A flexible stretch of protein offers a binder an awkward mix of greasy side chains and exposed backbone, and no ready-made pocket. The site here, on the nucleoid-associated protein Amuc_1227 from Verrucomicrobiota, joins such a stretch, the glycine-rich C-terminal tail, to a methionine- and glutamine-rich N-terminal helix. A 77-residue helical minibinder has to accommodate both. Every structure here is predicted, and every effect on binding is computed from the modelled interface rather than measured.

The target sequence is: MNIMKMMKQVQQMQAGLAAAQEKLASQTVTTEGAGGKLKVTATCDGNLTELVIDPSIIDPSDSEFLQELLLQTINAAIAKGKETAAAEMKKLTGGLDLPPGMGF

The starting binder, which is the current lead until a variant outranks it, is: SNADLENSPDADTPPGLRRRMRVYRRKIKLLKKWIGKLIRKVDSGTATPKEEKMLIQAIVATRHNERKLAEAEKKLQ

In silico complex, binder last:
């Protein structure tokens, strides 16, 4: 492969990266906890956008239960968003070959 | 990833921006060293297809982090 062909691939990957970042910022995932009574929505770039708690699981005398459910469900939403973003980046790059921590 | 730094609650405060800028600069420095090595292999005809792909990725990653650095610098001003 010559350098001129490589620079064309650089330009194509740069454009795809910009498009992917815009898409991921508006793309959401929703995770449910407590049998559907807790719903957490996050963008695939890592922002929480919605939290819905059914009042039936709000018990002022047992706040630790709700805290555990929230942490579990929020972390699951963030993880699912990260998985979606990673899949998009893999599709764009054909698999990143750079050392860990040196990518995007 | 850069996303963890950029999504922190203090990411756009002066201390947060300075932390992000240090990370972007470090990545740019290391990526440029990799690019230098890979370009020599391409020029000498000894680069593997994987090394050619790695060069493309390193150039894109460098330019990406340079844009992030410039954006953070502008916010800090």
């Amino acid at each position: 492969m010559n350098i001129m062909k490589m620079m064309k691939q650089v330009q194509q990957m740069q454009a795809g990266l910009a498009a992917a970042q815009e898409k991921l910022a508006s793309q959401t995932v929703t995770t449910e906890g407590a049998g559907g009574k807790l719903k957490v929505t996050a963008t695939c770039d890592g922002n929480l956008t919605e939290l819905v708690i059914d009042p039936s699981i709000i018990d002022p005398s047992d706040s630790e239960f709700l805290q555990e459910l929230l942490l579990q469900t929020i972390n699951a939403a963030i993880a699912k968003g990260k998985e979606t973003a990673a899949a998009e980046m893999k599709k764009l790059t054909g698999g990143l070959d750079l050392p860990p921590g040196m990518g995007f | 990833s850069n996303a963890d730094l950029e999504n922190s609650p203090d990411a756009d405060t002066p201390p947060g921006l300075r932390r992000r800028m240090r990370v972007y600069r470090r990545k740019i420095k290391l990526l440029k060293k990799w690019i230098g090595k890979l370009i020599r292999k391409v020029d000498s005809g000894t680069a593997t297809p994987k090394e050619e792909k790695m060069l493309i990725q390193a150039i894109v990653a460098t330019r990406h982090n340079e844009r992030k650095l410039a954006e953070a610098e502008k916010k800090l001003q």

Q: The binder's Arg63, on its third helix, hydrogen-bonds to target Gln14. What does R63Y do?

A: Predicted affinity falls. Tyrosine rests against Gln14 without the hydrogen bond, and the salt bridge from binder Asp4 to target Lys82 disappears. A rigid ring may suit this polar spot less well than a long, flexible side chain.

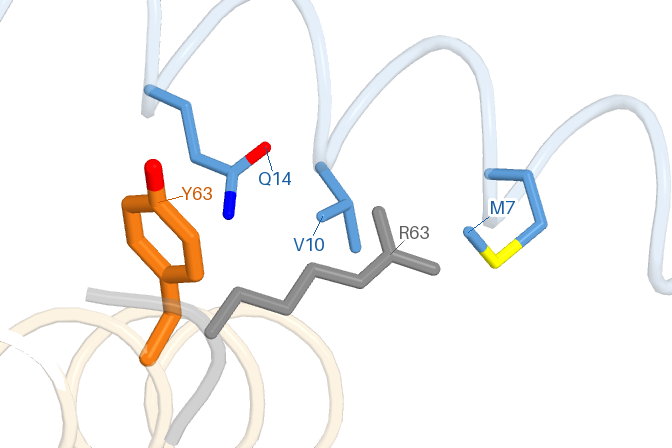
R63Y is shown near target Met7, Val10 and Gln14, with the old side chain gray, the new one orange and target residues blue. Here and below, any dashes link polar atoms that lie close in one sampled model; the text goes by what most predictions agree on, which may be fewer bonds.

Q: Binder Lys53 forms a salt bridge with target Asp97 and hydrogen-bonds to the backbone of Gly94 and Gly95, while binder Ile59 touches target Val10. How does K53N with I59L fare?

A: The variant ranks worse. Leu59 still meets Val10, but Asn53 keeps only a hydrogen bond to Asp97. Lysine's lost reach and charge could be responsible, though the two mutations cannot be separated.

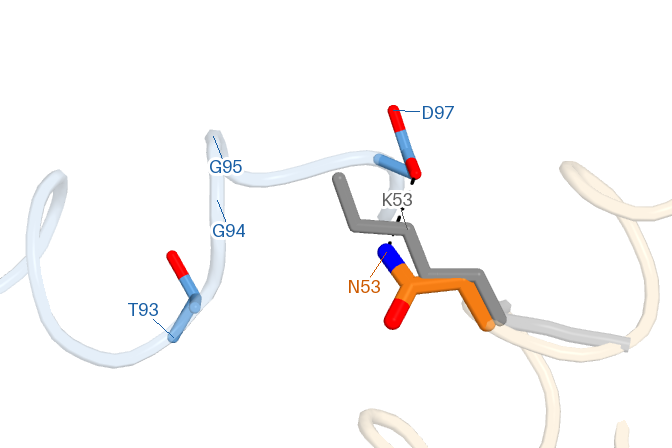
K53N is shown with target Thr93, Gly94, Gly95 and Asp97.

Q: Pro49, at the start of the binder's third helix, has no lasting contact with the target. What follows from P49E?

A: The mutation is computed to be unfavorable. Glutamate makes no lasting contact either, yet binder Lys53 loses its bond to target Gly95 and binder Leu31 leaves target Leu98. Proline may help set the start of the helix; direct contacts do not explain the result.

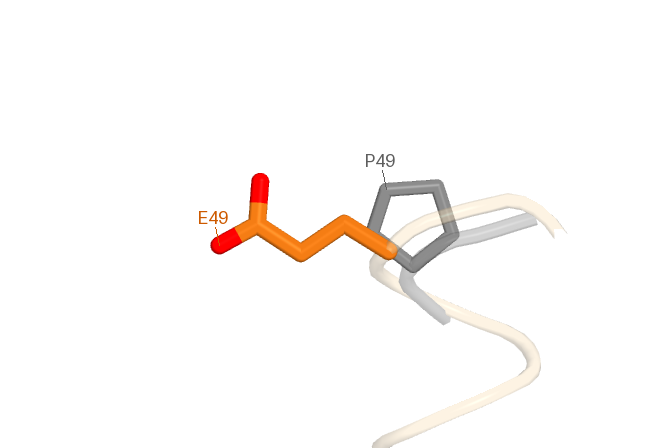
P49E is shown, with no target residue near enough to draw.

Q: Farther along that helix, binder Arg67 only grazes target Gln14 and Leu17. What about R67N?

A: It is expected to reduce affinity. Asparagine falls out of contact, and distant links to target Lys82, Asp45 and Gly94 go too. Asparagine's poor fit to helices might matter, but the local contacts say little.

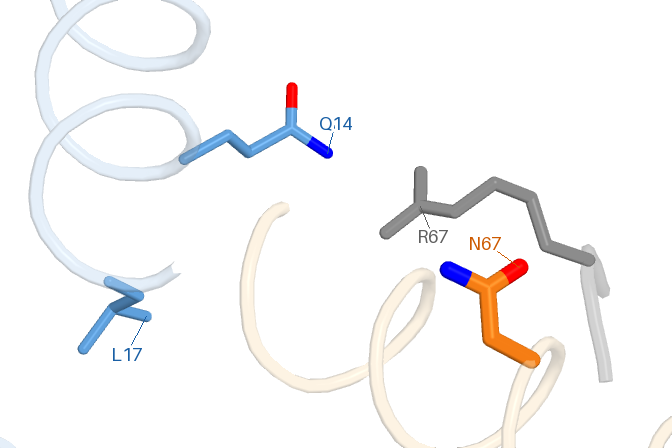
R67N is shown with target Gln14 and Leu17.

Q: Binder Val60 sits among target Val10, Met13, Gln14 and Phe104, and binder Ala58 brushes target Leu98. What happens with A58Q and V60F together?

A: Predicted affinity falls sharply, and the binder can no longer be placed reliably. Both side chains grow, so crowding is plausible, especially where valine fits between the target's helix and tail. Neither mutation can be blamed alone.

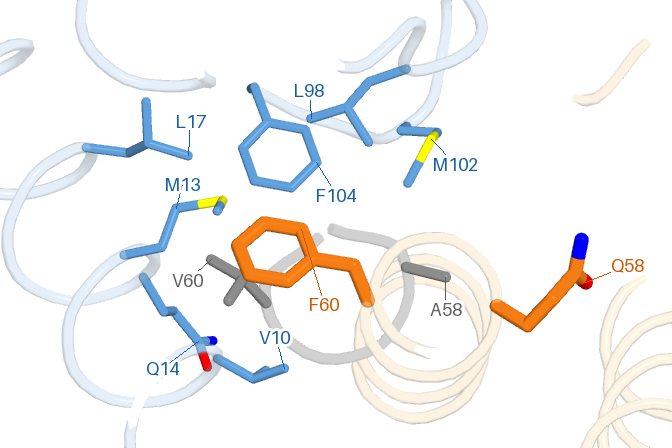
V60F and A58Q are shown with target Val10, Met13, Gln14, Leu17, Leu98, Met102 and Phe104.

Q: Return to binder Arg63 and its hydrogen bond to target Gln14. How does R63S compare with the current lead?

A: It ranks worse, even though serine also hydrogen-bonds to Gln14. That bond alone apparently does not account for arginine's value, and side-chain length may contribute.

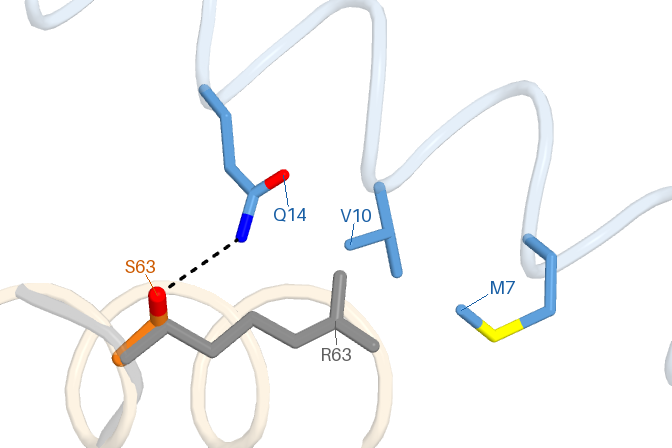
R63S is shown with target Met7, Val10 and Gln14.

Q: Binder Lys53 engages target Gly94, Gly95 and Asp97, and binder Leu55 lies against target Met6. What is the effect of K53F with L55S?

A: The pair is computed to be strongly unfavorable. Phe53 meets target Met13 and gives up the polar links to the tail, while Ser55 scarcely reaches Met6. Either the lost bonds or the lost hydrophobic cover could be costly.

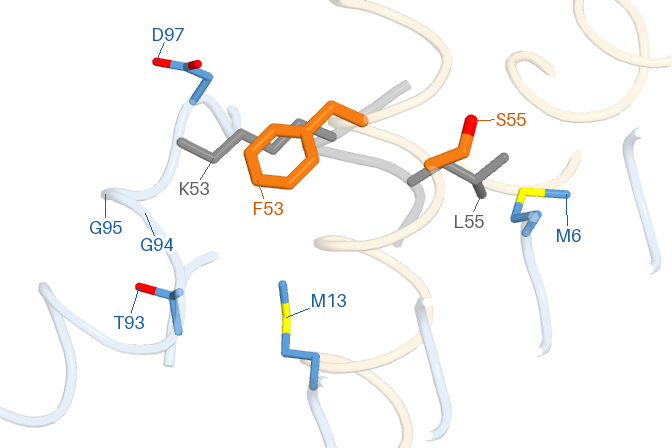
K53F and L55S are shown with target Met6, Met13, Thr93, Gly94, Gly95 and Asp97.

Q: Consider binder Val60 by itself, among target Val10, Met13, Gln14 and Phe104. What does V60R do?

A: The variant ranks far worse, with no dependable model of the complex. A long, charged side chain probably cannot fit this largely nonpolar space. Excess bulk would also account for the earlier variant with phenylalanine here.

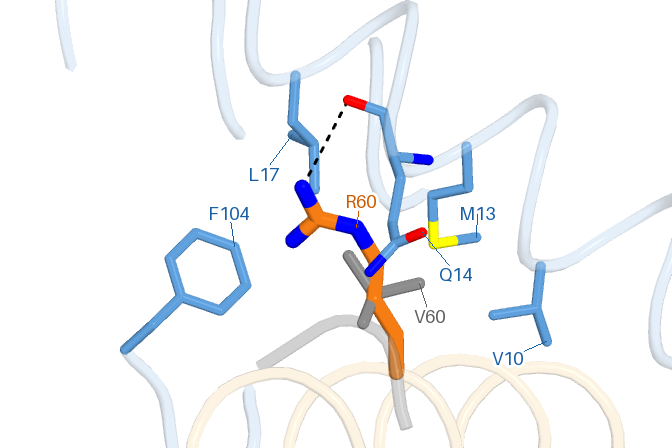
V60R is shown with target Val10, Met13, Gln14, Leu17 and Phe104.

Q: Leu30, on the binder's second helix, contacts target Met102, and binder Ala58 skims target Leu98. Where does L30V with A58S land?

A: Predicted affinity is essentially unchanged. Val30 still meets Met102, and Ser58 remains at the fringe of Leu98. These modest substitutions seem to preserve what each position supplies.

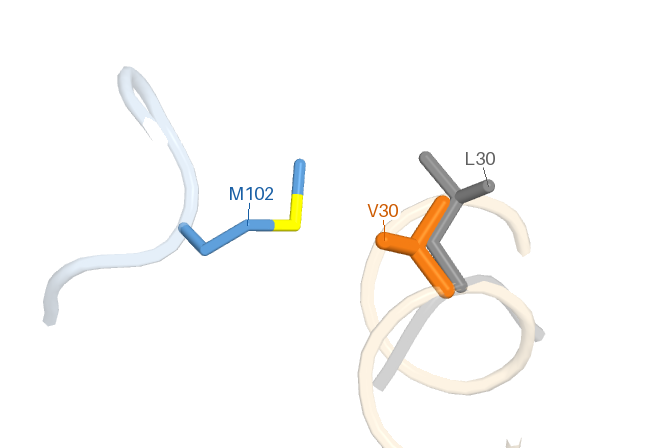
L30V is shown with target Met102.

Q: Binder Gln57 touches target Met13, Leu96 and Leu98 and hydrogen-bonds to the backbone of Gly95 and Asp97. Binder Ile39, on the second helix, has no persistent target contact. What comes of I39T with Q57V?

A: Predicted affinity rises substantially, and this variant becomes the current lead. Val57 gives up the hydrogen bonds and nestles against Met13, Thr93 and Leu98. The tail's contacts shift, with binder Lys50 moving from target Asp97 to Leu96.

A compact hydrophobic residue plausibly suits these greasy neighbors better than an amide does. Thr39 stays off the interface, which makes Val57 the likelier cause, but neither mutation is tested alone. Both are carried forward.

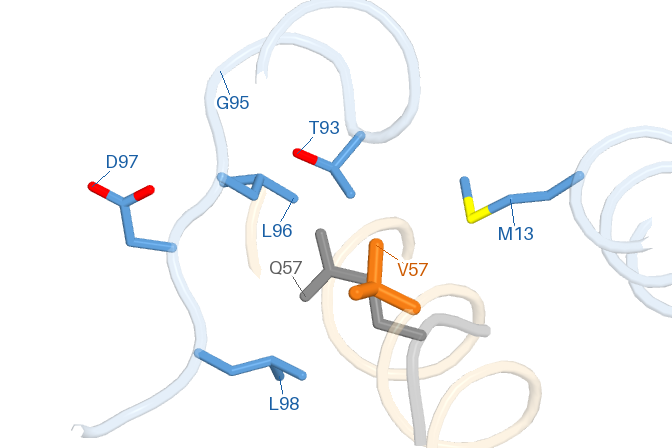
Q57V is shown with target Met13, Thr93, Gly95, Leu96, Asp97 and Leu98.

Q: In the current lead, binder Lys27 lies along target Gly101 and Met102 and hydrogen-bonds to the backbone of Gly103. What does K27A change?

A: The variant ranks about level, so lysine stays. Alanine loses the hydrogen bond and makes only glancing contact with Gly101 and Met102. The original bond may add little because water competes well for exposed polar groups.

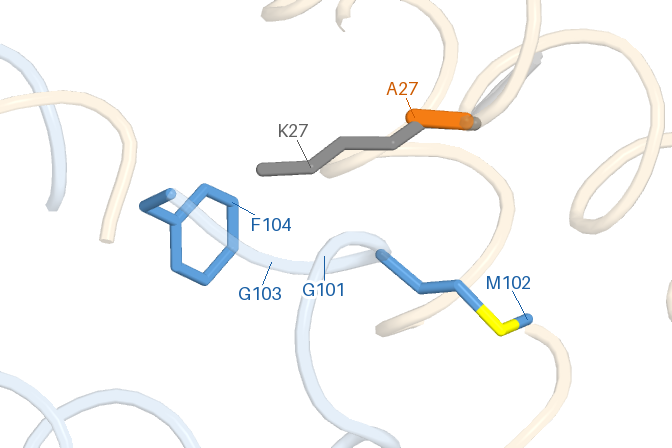
K27A is shown with target Gly101, Met102, Gly103 and Phe104.

Q: Binder Trp34, on the second helix, now rests against target Met102. How does W34F fare?

A: It is expected to enhance affinity, and it joins the current lead. Phenylalanine contacts Leu98 and Pro99 as well as Met102. Binder Leu31 and Met54 also gain contact with Leu98, suggesting that the smaller ring lets the tail settle more closely against the second and third helices.

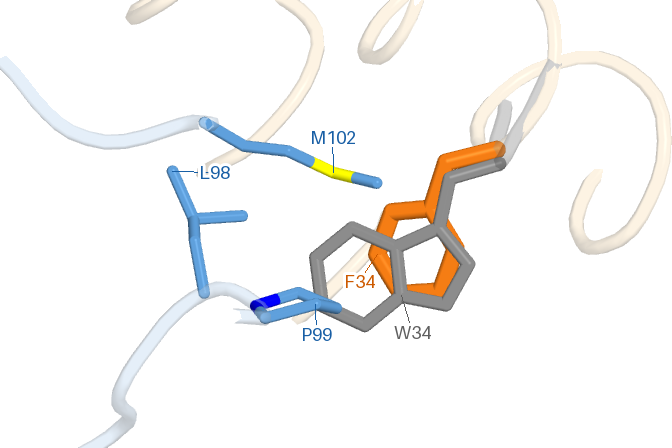
W34F is shown with target Leu98, Pro99 and Met102.

Q: Binder Ala61 touches target Phe104, and binder Lys27 meets target Gly101, Met102 and Gly103. What results from K27T with A61Y?

A: The combination is computed to be highly unfavorable. Thr27 retains Met102, while Tyr61 reaches Thr93, Leu98, Gly103 and Phe104. Binder Leu31 loses Leu98, and binder Asn2 loses its bond to Phe104. Since position 27 tolerates alanine, the likelier explanation is that tyrosine crowds the tail, despite its added contacts.

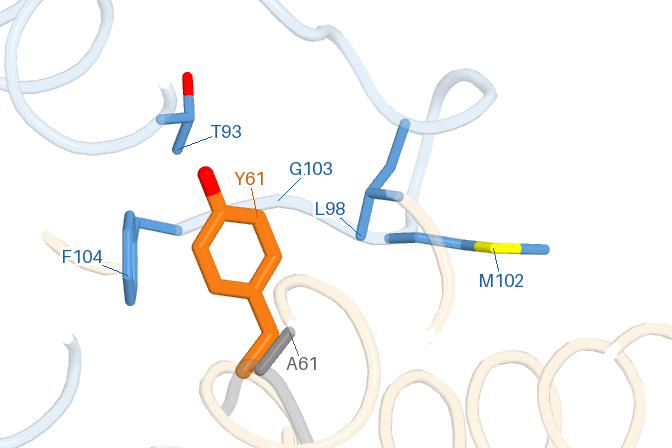
A61Y is shown with target Thr93, Leu98, Met102, Gly103 and Phe104.

Q: Binder Val42 lightly touches target Met6, and binder Arg63 still bonds to target Gln14. What about V42L with R63Q?

A: Predicted affinity holds steady, and neither mutation is kept. Leu42 brushes Met1 and Met6, and Gln63 grazes Val10 and Gln14. Binder Arg67 takes over the hydrogen bond to Gln14, which may compensate. Glutamine is also closer to arginine in length and flexibility than serine is, and lacks tyrosine's rigid ring.

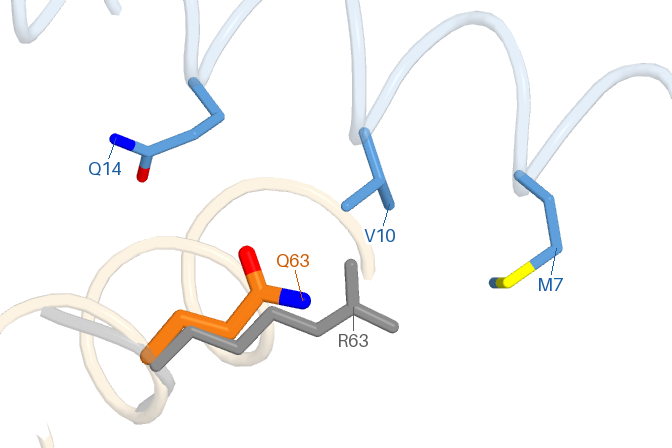
R63Q is shown with target Met7, Val10 and Gln14.

Q: Asn2, on the binder's first helix, touches target Phe104 and hydrogen-bonds to its backbone. What does N2Y do?

A: The ranking hardly moves, and asparagine stays. Tyrosine finds a different patch, made of target Gln21, Leu24, Asp45, Ala85 and Met89, while binder Lys27 loses its links to Gly101 and Gly103. The new packing may simply offset a looser hold on the tail.

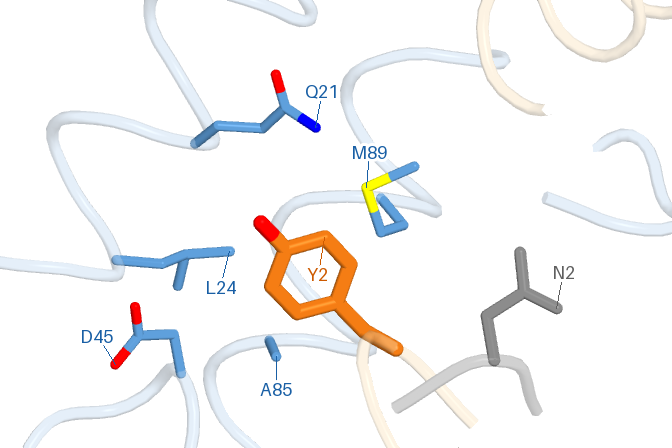
N2Y is shown with target Gln21, Leu24, Asp45, Ala85 and Met89, with the old binder laid onto the new pose.

Q: Binder Ile56 spans target Met1, Met6, Gln9, Val10 and Met13, and binder Val57 meets target Met13, Thr93 and Leu98. How does I56A with V57L compare?

A: Predicted affinity falls. Ala56 keeps only Gln9 and Met13, whereas Leu57 adds Leu96 and Phe104. Uncovering the target's helix probably costs more than the extra reach returns, although leucine could itself be too large.

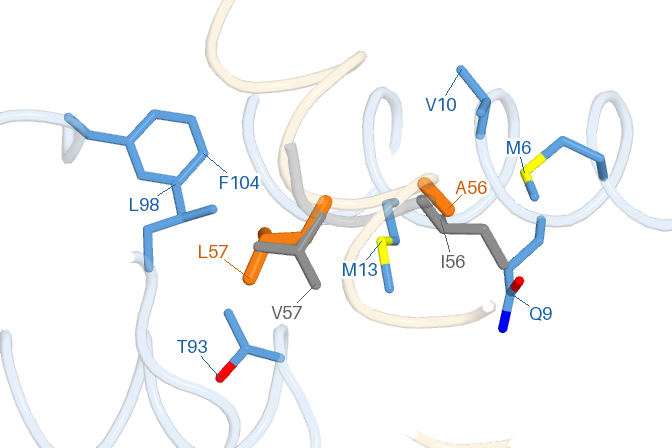
V57L and I56A are shown with target Met6, Gln9, Val10, Met13, Thr93, Leu98 and Phe104.

Q: Binder Lys50 leans on target Leu96, and binder Arg67 skims target Gln14 and Leu17. What follows from K50E with R67K?

A: The pair is computed to be roughly neutral and is not retained. Glu50 still meets Leu96, presumably through its methylene groups. Lys67 has no lasting contact, but unlike asparagine it preserves the positive charge and suits a helix.

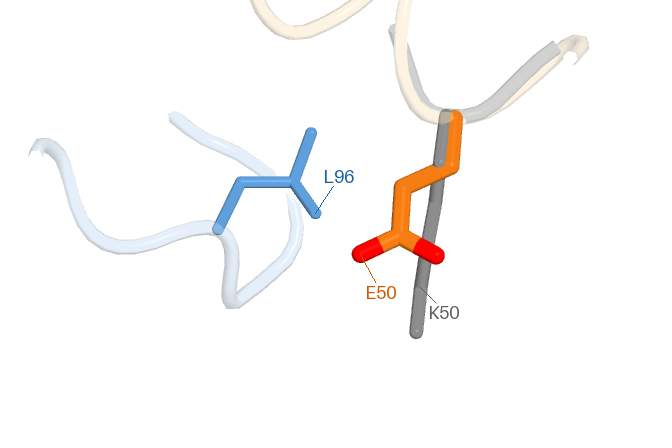
K50E is shown with target Leu96.

Q: With binder Lys50 against target Leu96, what does K50R do?

A: It ranks about the same, so lysine remains. Arginine also touches Leu96. Lysine, glutamate and arginine all make this contact, suggesting that the carbon chain matters more than the charged tip.

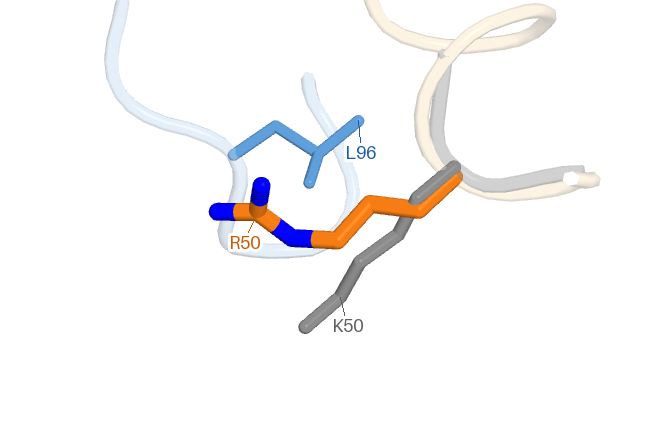
K50R is shown with target Leu96.

The best design overall carries I39T, Q57V and W34F. It ranks far better than the starting binder, and its interface is predicted with confidence.

Its sequence is: SNADLENSPDADTPPGLRRRMRVYRRKIKLLKKFIGKLTRKVDSGTATPKEEKMLIVAIVATRHNERKLAEAEKKLQ

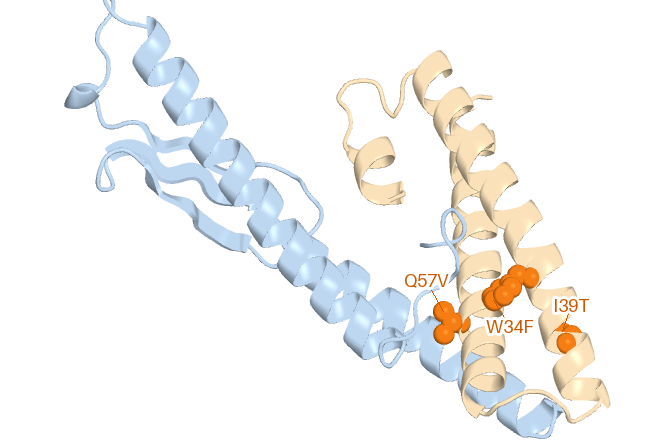
The final complex is shown with the target pale blue, the binder pale orange and the side chains that differ from the start as orange spheres.

For this target, the predictions favor a closely fitted hydrophobic surface that holds helix and tail together. On the binder's third helix, Leu55, Ile56, Ile59 and Val60 cover target Met6, Val10 and Met13, while Val57 bridges Met13 and the tail's Leu98. Branched aliphatic side chains appear to suit these positions, with compact ones at 57 and 60 and a small residue at 61 beside target Phe104. On the second helix, Leu30, Leu31 and Phe34 cradle the tail around Leu98, Pro99 and Met102, with phenylalanine preferred to tryptophan.

At the rim, the predictions favor keeping Pro49 and long polar side chains at binder positions 53, 63 and 67, though Lys53 is only ever changed alongside another residue and ends up against target Leu96. Positions 2, 27 and 50 are more forgiving. The changes to avoid are bulk or charge at 60 and, less certainly, a large ring at 61 or trimming of the hydrophobic side chains at 55 and 56. Added contacts and hydrogen bonds do not by themselves raise predicted affinity; a good fit among the nonpolar groups appears to matter more.